# Side-chain swaps in a minibinder for an AtuA-like protein

The binder covers a patch of β-strands and neighboring loops on a bacterial AtuA-like ferredoxin-fold domain-containing protein. This surface mixes hydrophobic side chains with polar and positively charged ones, and the 68-residue binder lays two helices against it.

Target sequence: MPNASEVWEVLPLYRVVQARSGDKGDAVDISVFSPNKEVHEALRVELTPERVKAHFGDYVKGSVSRFEVPNLFAFKFVCKDALGGGGAGSLRSDNLGKSFSANLLRMSVNLPVKFASQSKIFSR

Starting binder: PRREYTEEEQYEFQQQVFEEFKKAEKRIRKRWEEKYGPLTPELEDEMDDEIDDARLDIFWEWVNMLTQ

This is the structural model for those sequences.
């Protein structure tokens, strides 16, 4: 009955998490920060390296690896052979490195609708 | 593959992150209050945005360090 009592929707990540990205050599690092454990655990299932690679398409020609820091509710994606590694040609020259996290935040995932508007990390 | 952390280790670095949050908030609030005096609600909102950005920077640095 859990599924019958909870409404799930396809939500863009920017409604749910915060993110930052930067260059690391020939790769782009993208960190994704969930506001709490419940969101983090749902995204462990929904936000896979395979889906992130598919989302970026030709912008990421190499592998995507995912690392976790569970107590900080964080994932780190390392995207190999990203266009320009944050340099020239990255996402058509409008933003260095930073545009990868903004781009990722537009990706949609299937989540409980109650997670919407919970993008603030650790309100302690 | 990176090292797995025990629950105790994870708790300890989580506490250090919280301490850095508190220090950053205190420094930012002090700077705003020195510059503007008592803050209006609009200035408080702008200061809070800077605090949130600083917390995100702290998370970013910790995650990078822990996932080398």
């Amino acid at each position: 009955m859990p599924n019958a009592s909870e409404v799930w929707e396809v939500l863009p990540l920017y409604r749910v998490v915060q993110a930052r990205s930067g260059d690391k050599g020939d790769a782009v690092d993208i960190s994704v920060f969930s506001p709490n454990k419940e969101v983090h655990e749902a995204l462990r299932v929904e936000l896979t390296p395979e889906r992130v690679k598919a989302h970026f398409g030709d912008y990421v020609k190499g592998s995507v690896s995912r690392f976790e820091v569970p107590n900080l509710f964080a994932f780190k994606f390392v995207c190999k052979d990203a266009l320009g590694g944050g340099g020239a040609g990255s996402l058509r020259s409008d933003n260095l490195g930073k545009s990868f996290s903004a781009n990722l935040l537009r990706m949609s995932v299937n989540l409980p609708v109650k997670f919407a508007s919970q993008s603030k990390i650790f309100s302690r | 593959p990176r090292r797995e952390y025990t629950e105790e280790e994870q708790y300890e670095f989580q506490q250090q992150v919280f301490e850095e949050f508190k220090k950053a908030e205190k420094r930012i609030r002090k700077r705003w209050e020195e510059k503007y005096g008592p803050l209006t609600p609009e200035l408080e909102d702008e200061m809070d945005d800077e605090i949130d950005d600083a917390r995100l920077d702290i998370f970013w640095e910790w995650v990078n360090m822990l996932t080398q």

Each effect described here rests on a computed assessment of a predicted structure, with nothing measured. Every mutant is built from and compared with the incumbent, the best design so far. Swaps always refer to the binder.

## Q15R + F18Y + V63N

What follows from two swaps in helix 1 and one in helix 2?

Prediction: Computed binding goes down. In the incumbent, Q15 has no steady partner, F18 rests on target F122 and R124, and V63 on target V69 and K76. The mutant cannot be placed reliably. Added polarity at those two packing positions may hurt, but no swap is isolated.

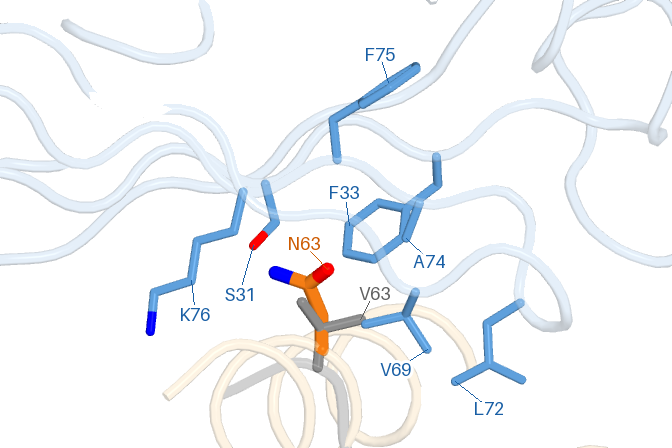
V63N overlaid on the earlier pose near target V69 and K76, with the old side chain gray, the new one orange and target residues blue. Each close-up shows one of several predicted models, with close polar atoms joined by dashes; a bond that most other predictions lack is treated as absent in the text.

## Q14E + F18L + N64T

How does the binder take an added acid and two smaller side chains?

Prediction: Computed binding holds about level. E14 trades a hydrogen bond to the backbone of target N71 for a salt bridge with target R124. L18 loses its packing on target F122, and T64 its hydrogen bond to target K76. Gains and losses may cancel.

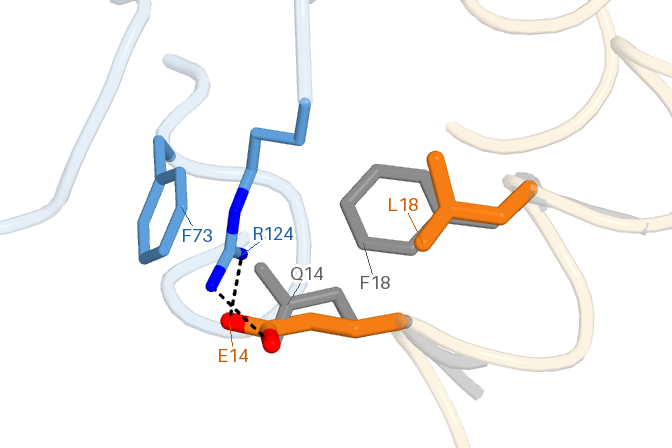
Q14E + F18L near target F73 and R124, with the old binder overlaid on the new pose.

## D52N

What happens when an acid in helix 2 becomes an amide?

Prediction: The calculation favors this mutant, which becomes the incumbent. D52 forms a salt bridge with target K120, whereas N52 hydrogen-bonds to target Q18 and leaves K120 to binder D49. The amide, able to donate as well as accept hydrogen bonds, seems to add a partner at little cost, although binder D53 releases target R20.

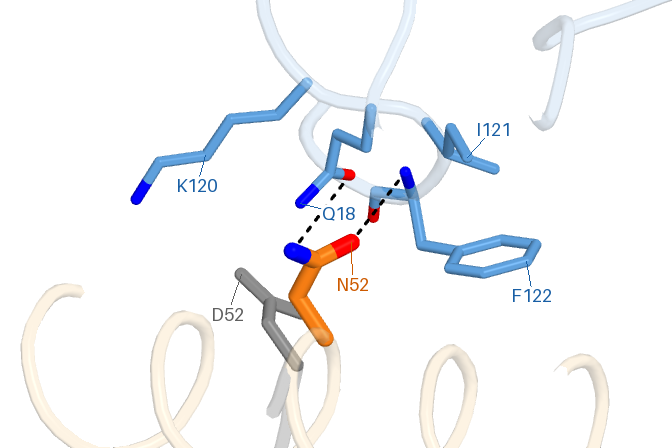
D52N beside target Q18, K120, I121 and F122.

## Q14R

How does arginine fare at this helix 1 position?

Prediction: It is disfavored by the calculation. Q14 hydrogen-bonds to the backbone of target N71 and lies against N71 and L72. R14 keeps only the L72 contact, suggesting that the longer side chain fits this loop less well in the current pose.

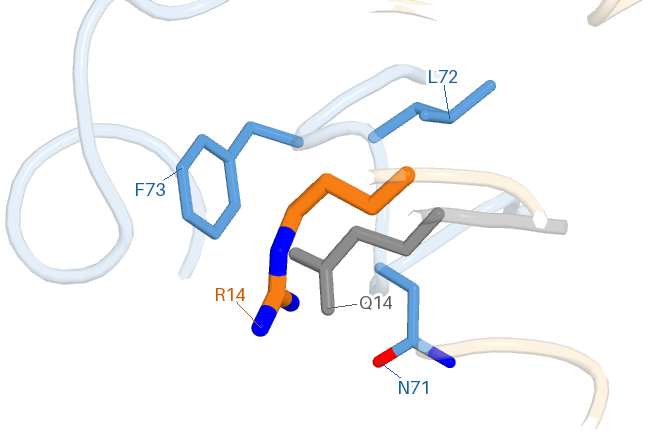
Q14R beside target N71, L72 and F73.

## L56E + F59W

What do an acid and a larger ring do in the middle of helix 2?

Prediction: Computed binding drops sharply. L56 sits against target Q18, R20 and F33, and F59 against target F33, L72 and I121. No dependable arrangement emerges for the mutant. Burying a charge or crowding this hydrophobic patch could each be responsible.

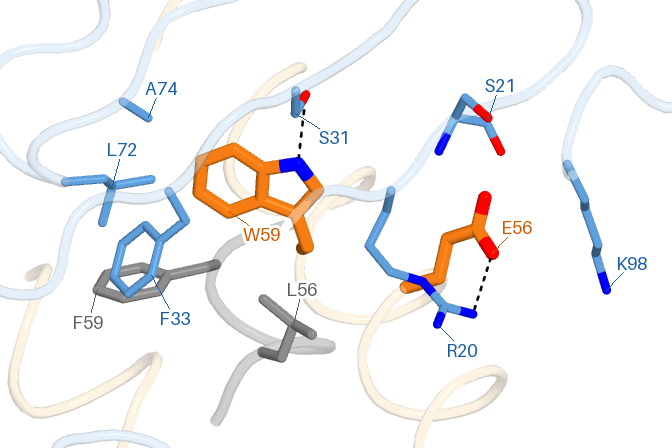
L56E + F59W near target R20, F33 and L72.

## D57Y + V63I

Is more bulk at these helix 2 positions useful?

Prediction: The calculation strongly disfavors the pair. Tyrosine cannot reproduce the salt bridge from D57 to target R20, and isoleucine adds a carbon where V63 meets target F33 and V69. The mutant's placement is uncertain, and either swap might be the cause.

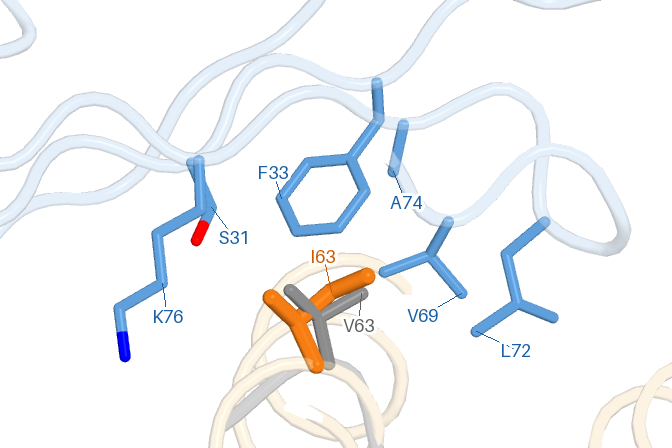
V63I near target S31, F33 and V69.

## E44Y + V63T

What comes of adding two hydroxyl-bearing residues to helix 2?

Prediction: Computed binding falls. Position 44 has no steady partner before or after. T63 keeps valine's contacts with target F33 and V69 and adds a hydrogen bond to target S31, but binder Q10, F13 and L56 each lose some packing. A hydroxyl may be poorly suited to this largely nonpolar spot, though E44Y could contribute.

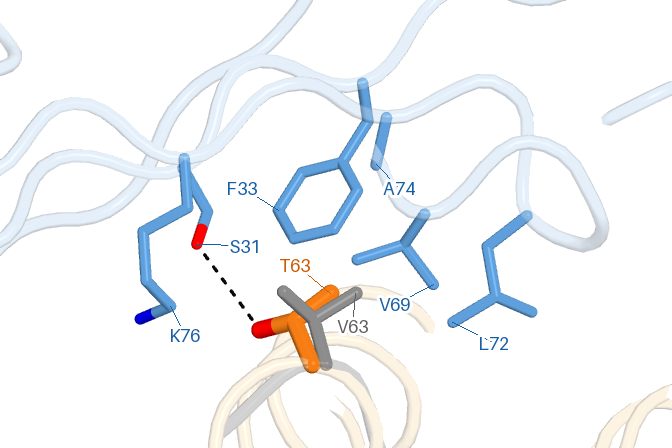
V63T near target S31, F33 and V69.

## Q14H + L56Q

How do histidine in helix 1 and glutamine in helix 2 fare together?

Prediction: They are heavily disfavored by the calculation. The swaps alter Q14, on the target's N71 loop, and L56, against target F33, and the complex becomes too uncertain to interpret. Both polar replacements of L56 accompany large losses, hinting at a need for hydrophobic character, but neither comes alone.

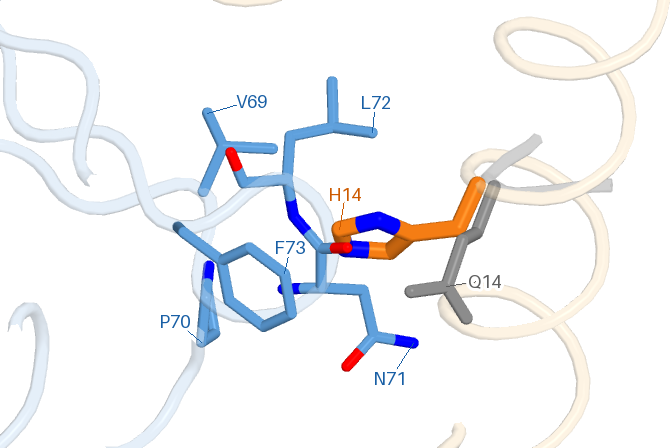
Q14H overlaid on the earlier pose near target N71, L72 and F73.

## Q10L

What does a hydrophobic residue do early in helix 1?

Prediction: Computed binding goes down. L10 still touches target N71, but the hydrogen bond from Q10's backbone disappears, and binder F13 leaves target V69. Leucine has the same backbone, so a small shift of the helix is a plausible explanation.

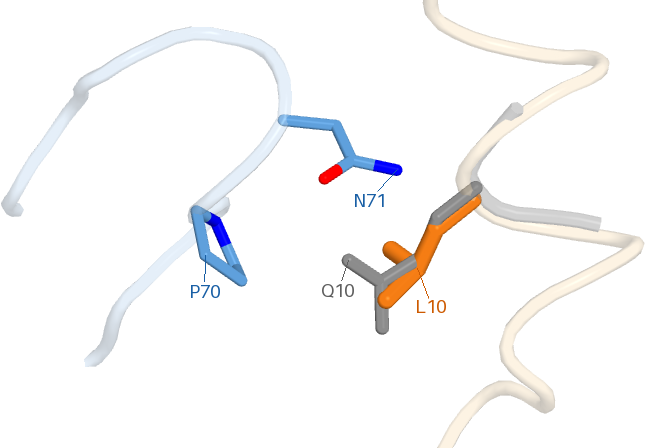
Q10L beside target P70 and N71.

## F13I + W60L + L66I

Can aliphatic side chains serve at all three positions?

Prediction: The calculation disfavors this mutant. F13 covers target V69 and L72, while I13 only grazes L72. L60 keeps target R20 and F33 but gives up tryptophan's contacts with S21 and S31. I66 settles onto target V69, which apparently cannot offset the loss of two broad rings.

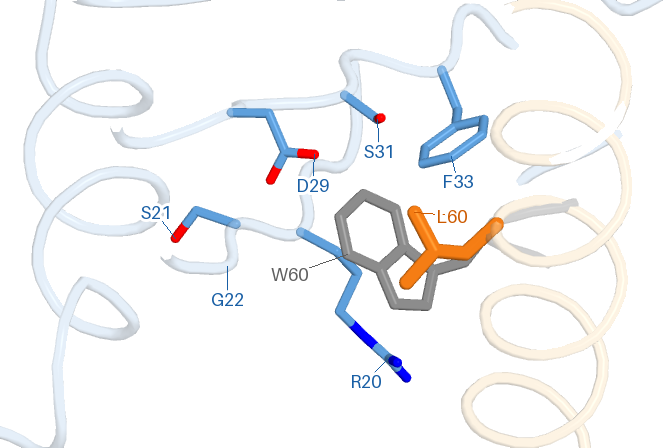
W60L near target R20, S21, S31 and F33.

## F59Y + W60L + V63Y

What if the aromatic rings along helix 2 are redistributed?

Prediction: Computed binding plunges. All three original residues touch target F33, and the mutant finds no convincing placement. Two tyrosines may bring too much bulk and polarity while the tryptophan's coverage is lost, but these effects cannot be separated.

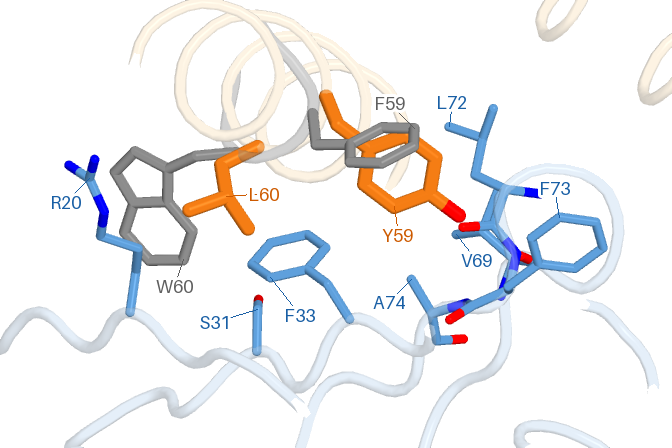
F59Y + W60L overlaid on the earlier pose near target R20, F33 and L72.

## Y11F + F13Y

Does it matter which of these helix 1 rings carries a hydroxyl?

Prediction: Computed binding is essentially unchanged. Position 11 only brushes target N71 either way. Y13 preserves the packing on target V69 and L72 and also reaches N71, so this site appears to accept either ring.

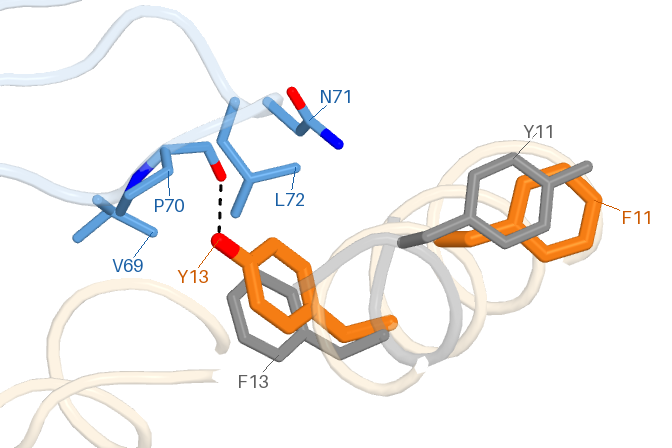
Y11F + F13Y near target V69, N71 and L72.

## Q10Y + R55M

What is the effect of one less polar residue in each helix?

Prediction: The pair is strongly disfavored by the calculation. In the incumbent, Q10 meets target N71 and R55 lies on target F122; the mutant's position is unresolved. As with leucine, a larger hydrophobic surface at position 10 may suit the loop poorly, though R55M could share responsibility.

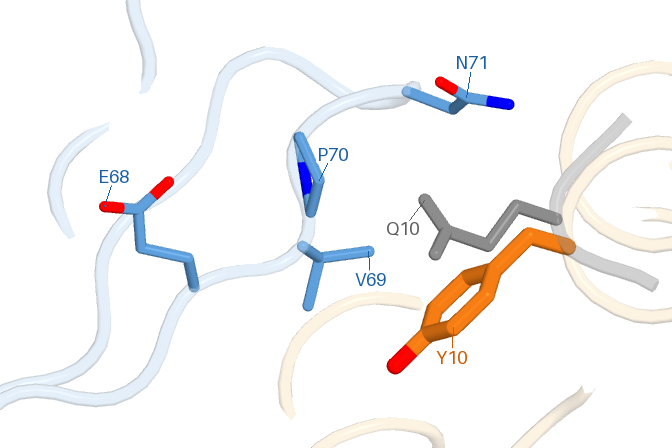
Q10Y overlaid on the earlier pose near target P70 and N71.

## Q14E + L66F

How does glutamate in helix 1 combine with a ring late in helix 2?

Prediction: Computed binding declines. E14 touches target N71 without glutamine's hydrogen bond, and this time makes no salt bridge with target R124. F66, like leucine, only skims target V69. The ring seems to offer little to offset those changes or binder F13's departure from V69.

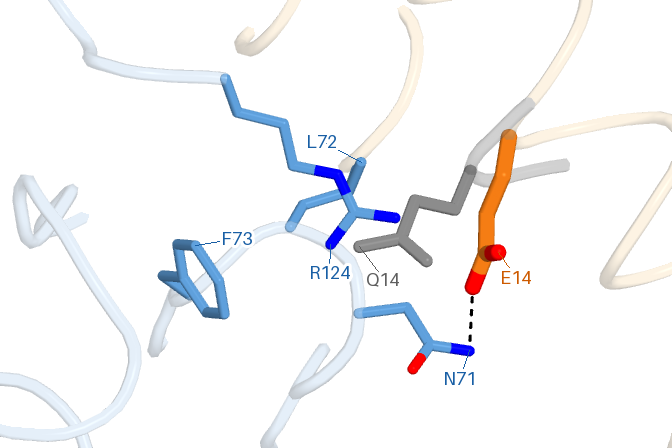
Q14E near target N71, L72 and R124.

## T67F

What does phenylalanine do at the binder's C-terminal end?

Prediction: Computed binding goes far down. T67 both packs against and hydrogen-bonds to target K76, and without it the binder has no credible modelled position. This lone swap removes a hydroxyl and adds considerable bulk, suggesting that the site prefers a small polar residue.

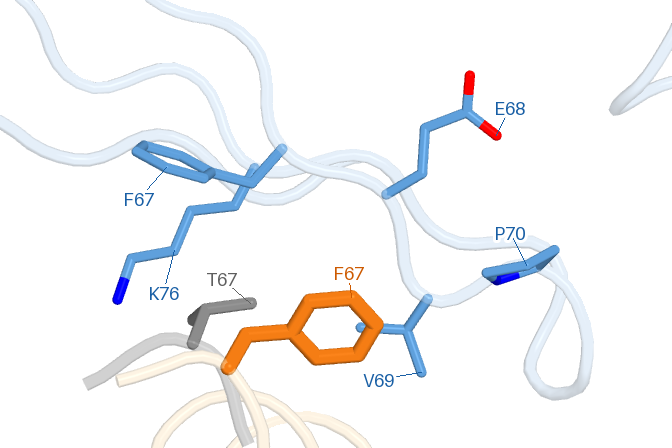
Binder T67F overlaid on the earlier pose near target F67, V69 and K76.

## Q14Y

How does an aromatic residue compare with glutamine here?

Prediction: The calculation disfavors it. Y14 retains the contacts with target N71 and L72 but lacks the hydrogen bond to N71's backbone. The rigid ring gains no new partner, which may leave that loss uncompensated.

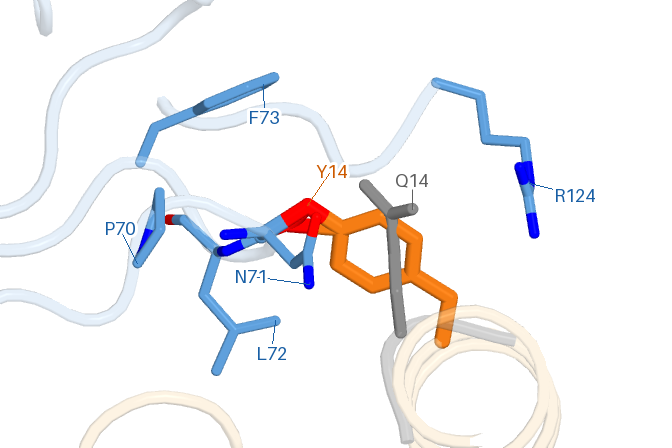
Q14Y near target N71, L72 and F73.

## Q14R + F59L

What happens when arginine at 14 is paired with leucine at 59?

Prediction: Computed binding goes up greatly, making this mutant the incumbent. L59 touches target F33 and F122, where F59 touches F33, L72 and I121. R14 now hydrogen-bonds to the backbone of target N71 and lies along N71, F73 and F122.

Since Q14R alone is disfavored, F59L makes the difference in this background. The smaller side chain may let both helices settle more comfortably, although it is never tested without the arginine.

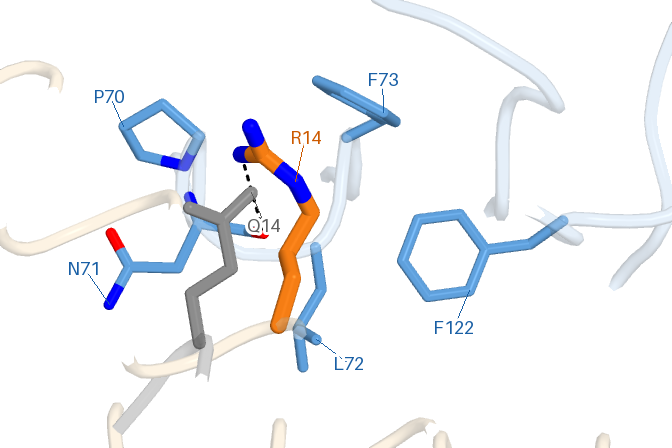
Q14R near target N71, F73 and F122.

## R14K + E19K + R55Y

What do two lysines in helix 1 and a tyrosine in helix 2 bring?

Prediction: The mutant is favored by the calculation and replaces the incumbent. K14 keeps only the packing on target N71, and position 19 has no steady partner either way. Y55 rests on target I121 and F122, where R55 only grazes I121. A ring against these hydrophobic residues is a plausible source of the gain, but it is not isolated.

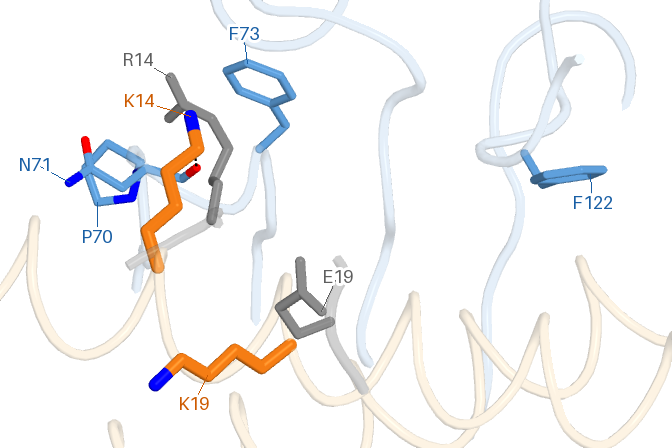
R14K + E19K, with target P70, N71, F73 and F122 drawn.

## What the target wants

The best design carries Q14K + E19K + D52N + R55Y + F59L relative to the start. Its computed binding is much higher, and its interface is confidently predicted.

Final binder: PRREYTEEEQYEFKQQVFKEFKKAEKRIRKRWEEKYGPLTPELEDEMDDEINDAYLDILWEWVNMLTQ

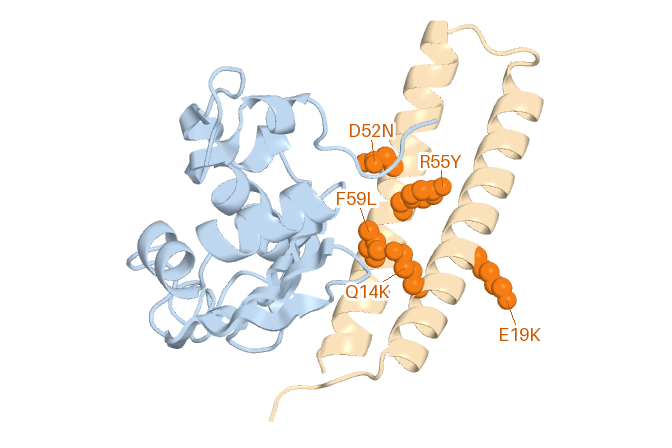
The whole final complex, with the target pale blue, the binder pale orange and side chains that differ from the start as orange spheres.

The predictions favor a hydrophobic center on helix 2: binder L56 and L59 against target F33, V63 against target V69, and the broad W60 ring across target R20 to G22, D29 and S31. Binder Y55 covers target I121 and F122, while phenylalanine or tyrosine at 13 covers target V69 and L72.

Around that center, the favored design uses polar partners. Binder N52 hydrogen-bonds to target Q18 and the backbone of I121 and F122, Q10 to target N71, and N64 and T67 to target K76. Acids meet the target's positive charges: binder D57 pairs with R20, D49 with K120, and E44, D45 and D48 with R124. Position 14 depends on context, with arginine and lysine appearing in favored mutants alongside L59.

The clearest swaps to avoid are phenylalanine at binder position 67, leucine at 10 and tyrosine at 14. On the weaker evidence of combined swaps, the predictions also discourage polar residues at 56 and 63, extra bulk at 59 and 63, and removing D57 or the rings at 13 and 60.